The surface this binder covered was a long stretch of helix on a DUF3450 domain-containing protein from Synechococcus. Leucines, valines and a phenylalanine formed a greasy stripe along it, bordered by charged and polar side chains. Against it lay a minibinder of 91 residues, two helices joined by a loop.

Here is the target: MTAYPSAAPANDWLRPAVVLGALALLLAAFHGVRQEIKDVRQEIQGVRQEIQGVRLEFKADLQAVETRLRADNRALEDKLDRVLETLR

And here is the starting binder: SGEGLELAAKVAKRLKLVAKHIKLSAYLFASNSKLNKEQNYFLAKGKAAGGKKPFSDKDLKKIADIAKQIKINKALTKEAVVIREEAIAVL

Co-folded model of the target and the binder:
């Protein structure tokens, strides 16, 4: 039953978590800068660690999207071959 | 500080590239979904005809357009990979 690839009908919301994660990191970076006292080096290190975590998450999410797109492309090509075979 | 501003600029650049990737990917998912549905229609129509002339000239033109769009979408998927690699490299 439910072979829905994501939450139905969320297909037009392709990976909003990637966008929200990126925005959260950006806000965290801005917050760190605005609340910075004279301990800039420590806050910069914290922001860099947070960026590394978001980078790995984004990489994995974007790779998954592209893997799905490549699989779809193969399926579309295979189906086109079957359509063309009906011409014979 | 200069270092904080430079890091913020790099984060903003990455976010812009990620948004571009999401926009392109969303277009590709929608386009591929439409192509899949159109192909299902023509596949069923061709099977039902039993090998006799199943497709009008208009149908054949649409099938050719589908083939062209699949090639375009395949090329755009390669572009999405390039955009992802650029986004990862920013930081």

The structures and binding effects I'll describe may look convincing, but all were computed and none measured. Each mutant was made from the best binder design so far and compared with it, and its mutations were kept only where I say so.

## Q39L and V81N

On the binder's first helix, Gln39 hydrogen-bonded to the backbone of target Leu76 and leaned on Lys79. On the second, Val81 touched target Glu66. With both replaced, predicted affinity increased, and this became the best design so far. Leu39 nestled among target Leu76, Lys79 and Leu80, plausibly a better match for that oily patch, while Asn81 still touched Glu66.

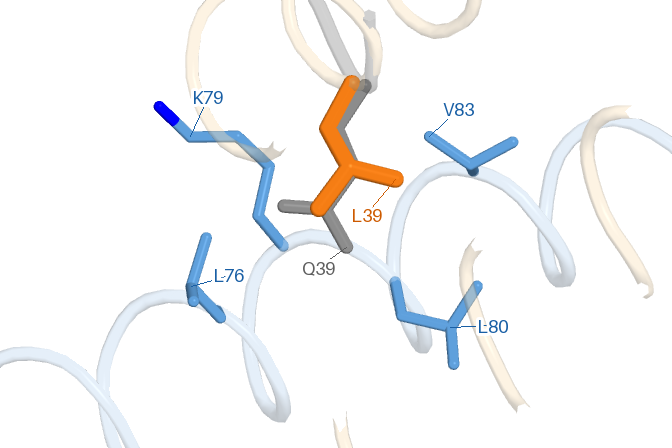
Q39L beside target Leu76, Lys79, Leu80 and Val83, with the old side chain gray, the new one orange and target residues blue. Dashes in these pictures mark polar contacts in a single prediction; the text goes by what most predictions agree on, which may be fewer bonds.

## L24K

Leu24, on the binder's first helix, had no lasting contact with the target. Lysine left predicted affinity essentially unchanged. It found no partner either, which probably explains the indifference.

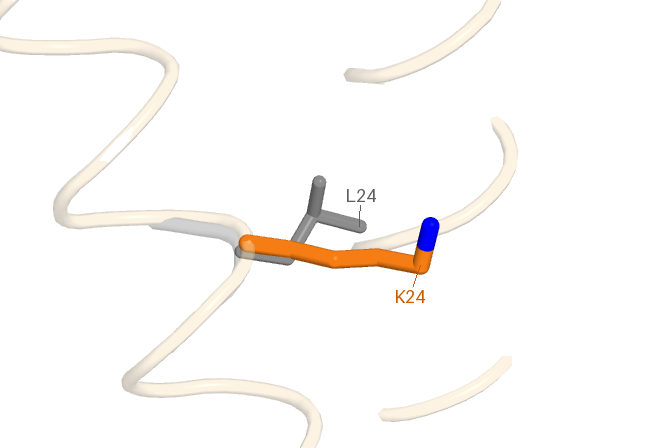
L24K, with no target residue near enough to draw.

## L35V, T77H and R84Y

Binder Leu35 rested on target Leu76, and Thr77 touched target Leu69 and hydrogen-bonded to Asn73. Binder Arg84 lay across target Leu62 and Gln63, forming a salt bridge with Glu66. The triple mutant was predicted to bind about as well. Val35 and Tyr84 kept the same neighbours, minus the salt bridge, while His77 added a hydrogen bond to target Glu66 and contact with Arg70. Gains and losses may have cancelled.

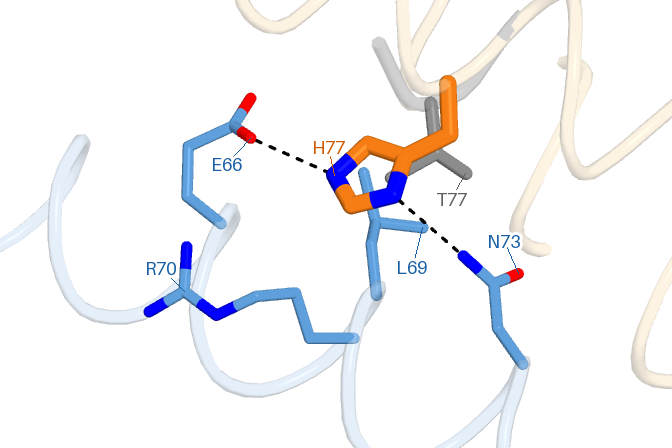
T77H with target Glu66, Leu69, Arg70 and Asn73.

## R14V and S25W

Binder Arg14 touched target Phe58, close to the like charge of Arg55, and binder Ser25 grazed target Val65 and Leu69. This pair of mutations was expected to reduce affinity. Val14 still met Phe58, and Trp25 settled onto Val65 and Leu69, but binder Phe29 lost its hold on Val65. Perhaps the tryptophan crowded it, though either mutation could have been responsible.

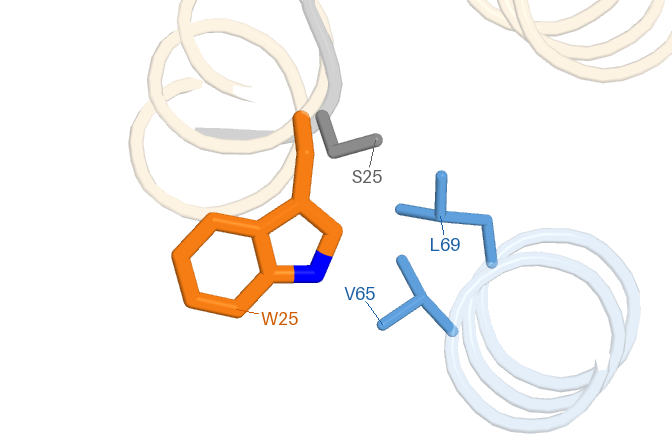
S25W near target Val65 and Leu69, with the old binder laid onto the new pose.

## L39F

Binder Leu39 sat among target Leu76, Lys79 and Leu80. With phenylalanine there, predicted affinity decreased sharply. No reliable bound structure emerged, so I have no new contacts to describe. A rigid ring may simply have been too bulky for the space leucine filled.

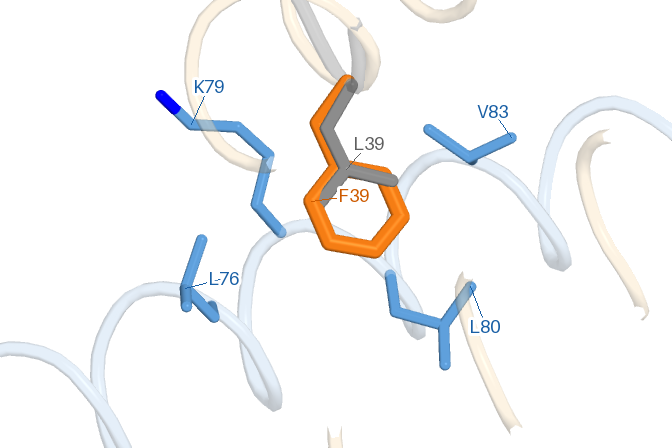
L39F laid onto the earlier design's pose, beside target Leu76, Lys79, Leu80 and Val83.

## R84M

Here binder Arg84 changed alone, at its site against target Leu62, Gln63 and Glu66. Predicted affinity held steady. Methionine lay against the same residues without a salt bridge, suggesting that a long side chain could serve without the charge.

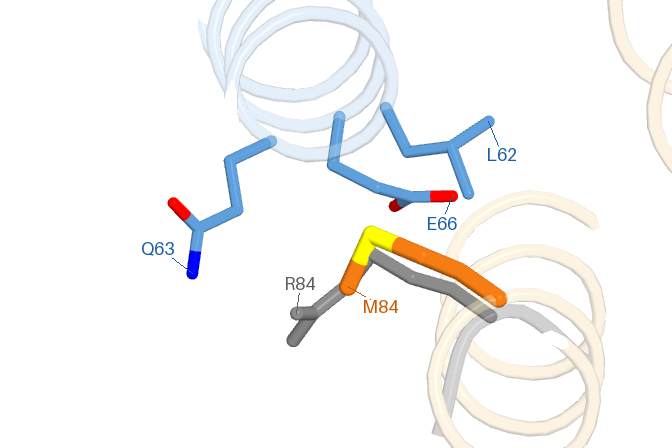
R84M with target Leu62, Gln63 and Glu66.

## F55Y

In the binder's loop, Phe55 covered target Val83 and Leu87. Adding a hydroxyl was expected to make little difference to affinity. Tyr55 kept those contacts and also reached target Thr86, so the ring common to both probably did the useful work.

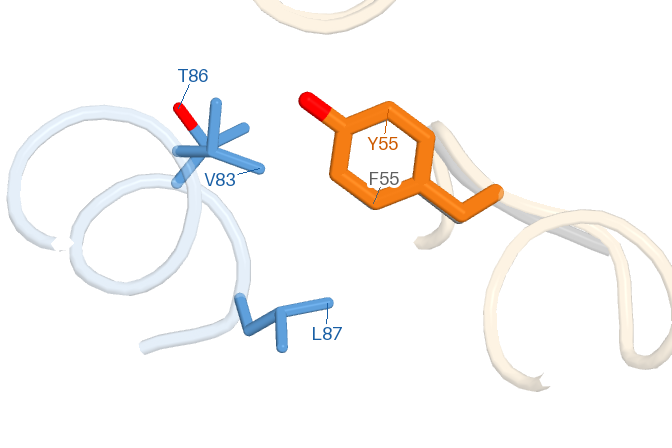
F55Y near target Val83, Thr86 and Leu87, with the old binder laid onto the new pose.

## N40W and R84E

Binder Asn40 hydrogen-bonded to target Lys79, while Arg84 paired with target Glu66. This mutant was predicted to bind far worse. The binder shifted, Trp40 hardly reached Lys79, and Glu84, still touching target Leu62, put a negative charge beside Glu66. Repulsion and the lost hydrogen bond were both plausible causes, and we can't separate them.

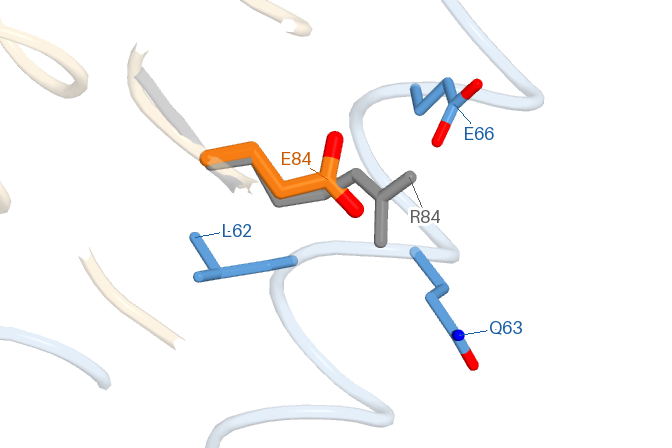
R84E near target Leu62, Gln63 and Glu66, with the old binder laid onto the new pose.

## F42L and A67M

Binder Phe42 leaned on target Val83, and Ala67 just brushed target Leu80. Predicted affinity stayed about where it was. Leu42 held on to Val83 and Met67 made fuller contact with Leu80, apparently for no net benefit.

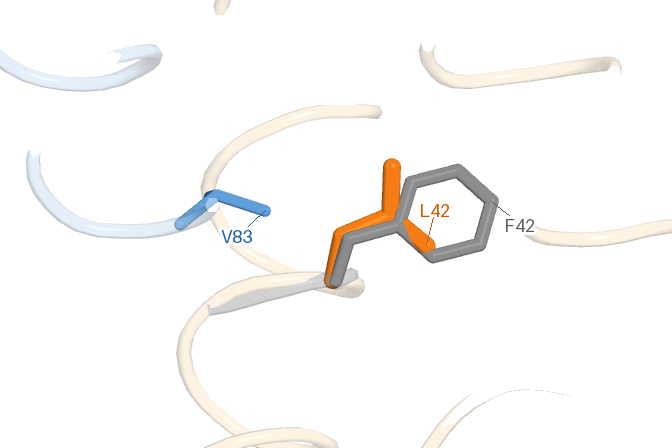
F42L beside target Val83.

## L35N, A67L and T77S

Binder Leu35 touched target Leu76, Ala67 skimmed target Leu80, and Thr77 met target Leu69 and Asn73. Together, these mutations decreased predicted affinity. Asn35 stayed against Leu76, Leu67 reached Leu80, and Ser77 kept the Asn73 hydrogen bond but lost Leu69. Binder Leu39 also slipped off Leu76. A polar amide on the greasy stripe may have been costly, although no mutant tested that alone.

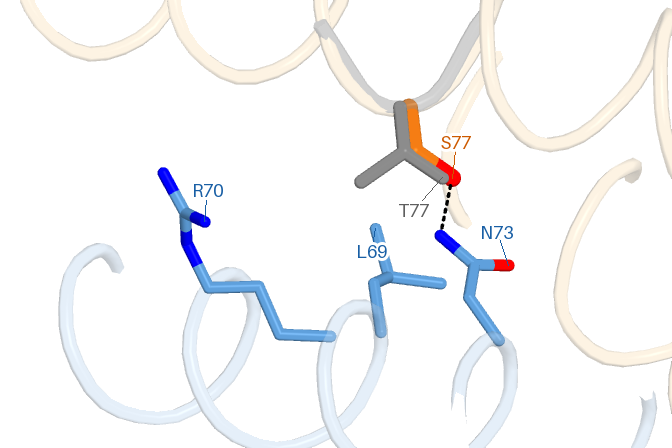
T77S with target Leu69, Arg70 and Asn73.

## T77E

Now binder Thr77, which touched target Leu69 and hydrogen-bonded to Asn73, changed by itself. The mutant was predicted to bind much as before. Glu77 kept Leu69 and formed a salt bridge with target Arg70, but gave up the hydrogen bond and approached negatively charged Glu66. That looked like an even trade.

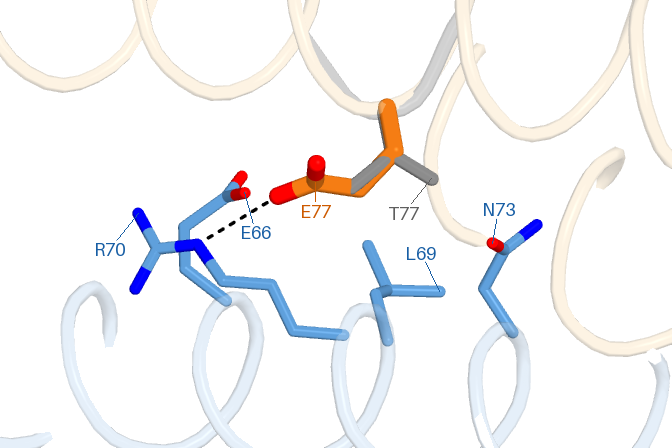
T77E with target Glu66, Leu69, Arg70 and Asn73.

## R14Y

Recall that binder Arg14 lay on target Phe58, near positively charged Arg55. Tyrosine was expected to enhance affinity, and it joined the best design so far. Tyr14 lay against both target residues and hydrogen-bonded to the backbone of Arg55. Valine had also removed the charge, albeit alongside S25W, so the ring and hydroxyl may have offered something beyond relief from repulsion.

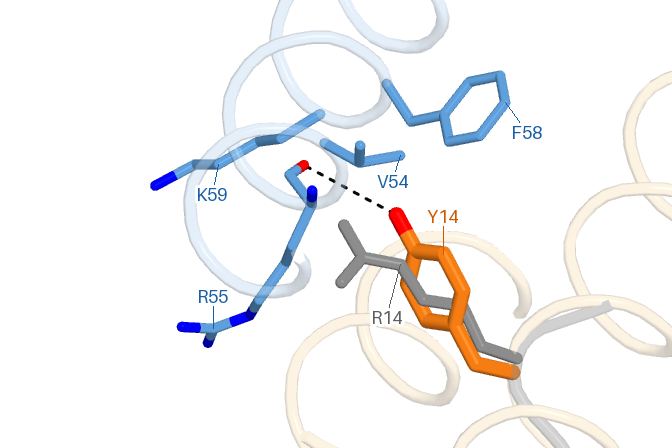
R14Y near target Val54, Arg55, Phe58 and Lys59, with the old binder laid onto the new pose.

## N81V

By now, binder Asn81 only grazed target Glu66. Restoring the original valine had no appreciable effect on predicted affinity, although it renewed that contact. This suggests that the first mutant owed its gain mainly to Q39L.

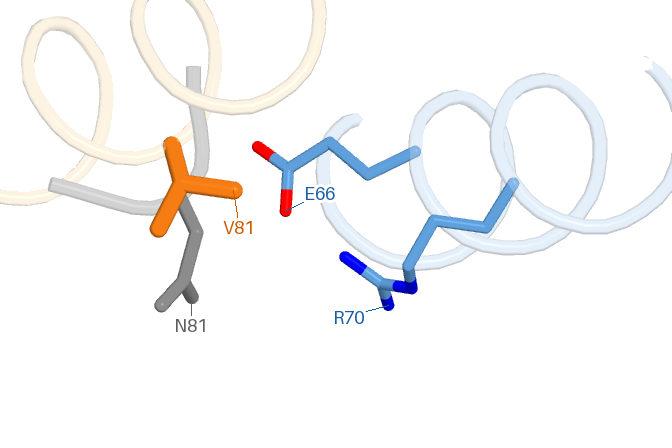
N81V with target Glu66 and Arg70.

## G46T

Gly46, late in the binder's first helix, scarcely met target Thr86. With threonine, the design was predicted to bind no better and no worse. The new side chain did rest on Thr86, but a small contact at the rim was probably worth little.

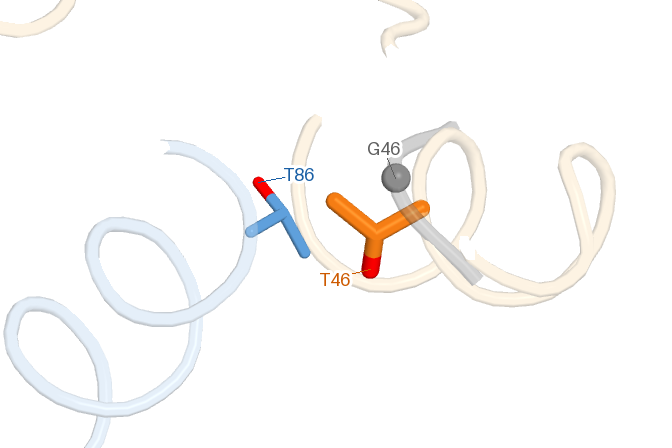
G46T near target Thr86, with the old binder laid onto the new pose.

## L43F

One turn away, binder Leu43 lay against target Arg82 and Val83. Predicted affinity was similar with phenylalanine, which kept both and extended to target Thr86. Unlike position 39, this site seemed to have room for a ring.

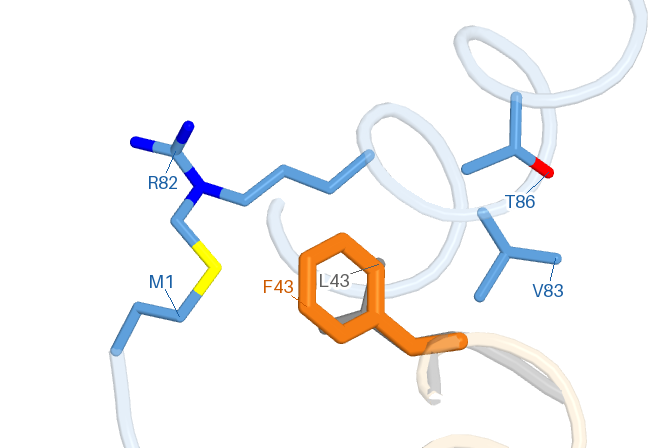
L43F near target Arg82, Val83 and Thr86, with the old binder laid onto the new pose.

## P54W, L60Y and I88E

Binder Pro54 brushed target Thr86 and Leu87, and Leu60 also skimmed Leu87. Far away, binder Ile88 touched target Lys59 and made a backbone hydrogen bond with Arg55. The mutant was predicted to bind better, and all three mutations were carried forward. Trp54 found no steady partner, Tyr60 settled onto Leu87, and Glu88 formed a salt bridge with Arg55 while staying against Lys59. Either the fuller packing or the charge pairing could have supplied the gain.

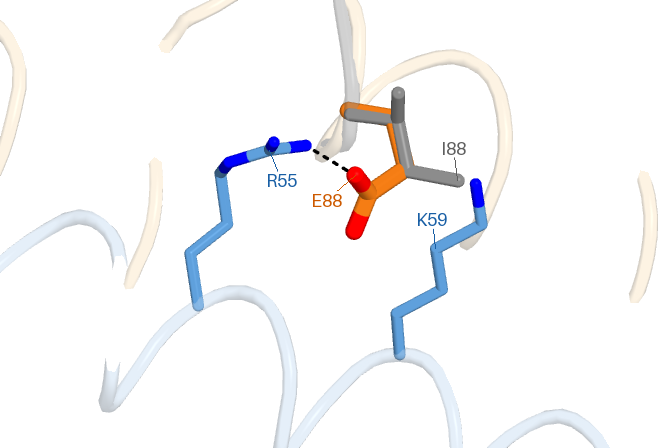
I88E near target Arg55 and Lys59, with the old binder laid onto the new pose.

## F29Y

Binder Phe29 covered target Val65, Arg68 and Leu69. Tyrosine was expected to leave affinity roughly the same. It touched the same residues, its hydroxyl apparently neither helping nor intruding.

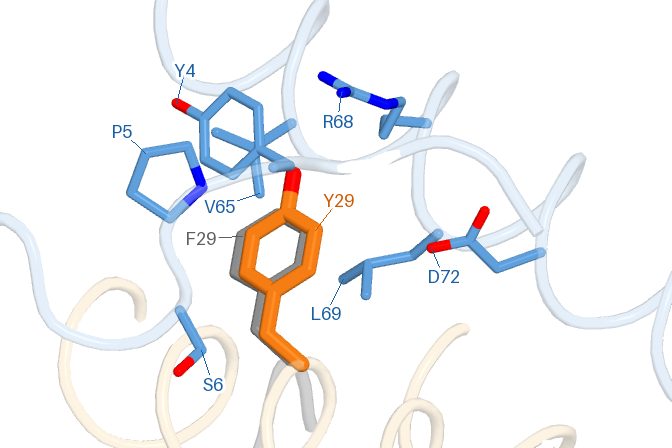
F29Y among target residues including Val65, Arg68, Leu69 and Asp72.

## L39Y and I70R

From opposite binder helices, Leu39 and Ile70 both pressed on target Leu76 and Leu80, with Leu39 also meeting Lys79. These mutations brought a large decrease in predicted affinity. Tyr39 kept its neighbours, while Arg70 lost Leu80, touched target Leu76 and Glu77, and hydrogen-bonded to Asn73. Given L39F, the ring was a likely culprit, but a charge on the hydrophobic stripe may also have hurt.

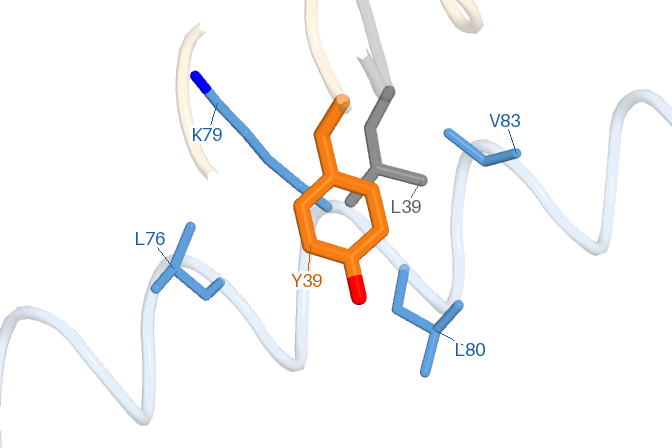
L39Y with target Leu76, Lys79, Leu80 and Val83.

## The best design overall

The best design carried R14Y, Q39L, P54W, L60Y, V81N and I88E. It was predicted to bind far better than the start, with a confidently modelled interface.

Here is its sequence: SGEGLELAAKVAKYLKLVAKHIKLSAYLFASNSKLNKELNYFLAKGKAAGGKKWFSDKDYKKIADIAKQIKINKALTKEANVIREEAEAVL

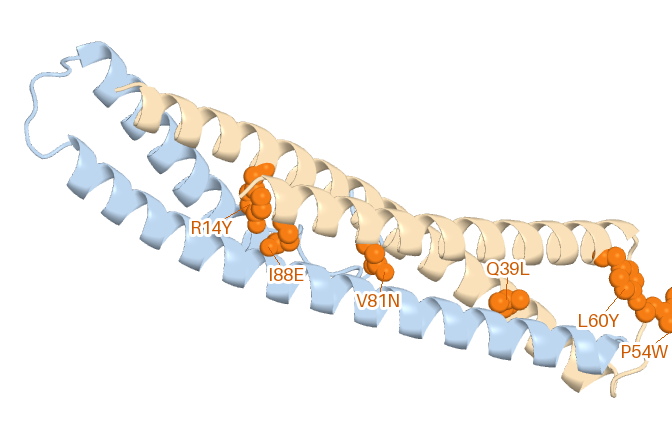
The whole final complex, with the target pale blue, the binder pale orange and side chains that differ from the start as orange spheres.

So what did this target want? The predictions favored hydrophobic cover along its stripe, especially a leucine at binder position 39, next to Leu35 and Ile70, over the patch around target Leu76 and Leu80. They also favored tyrosine at binder position 14, against target Arg55 and Phe58. Glutamate at 88, facing target Arg55, and tyrosine at 60, on target Leu87, were favored only as part of a group. Binder positions 29 and 55 accepted either phenylalanine or tyrosine, and 84 took a long side chain, positive or neutral.

The predictions argued most clearly against an aromatic ring at binder position 39. With less certainty, because the mutations came in combinations, they disfavored arginine at 70, asparagine at 35, tryptophan at 25 or 40, and a negative charge at 84 beside target Glu66. Extra contact alone often changed nothing. What they seemed to reward was a side chain whose shape and charge suited the patch of target in front of it.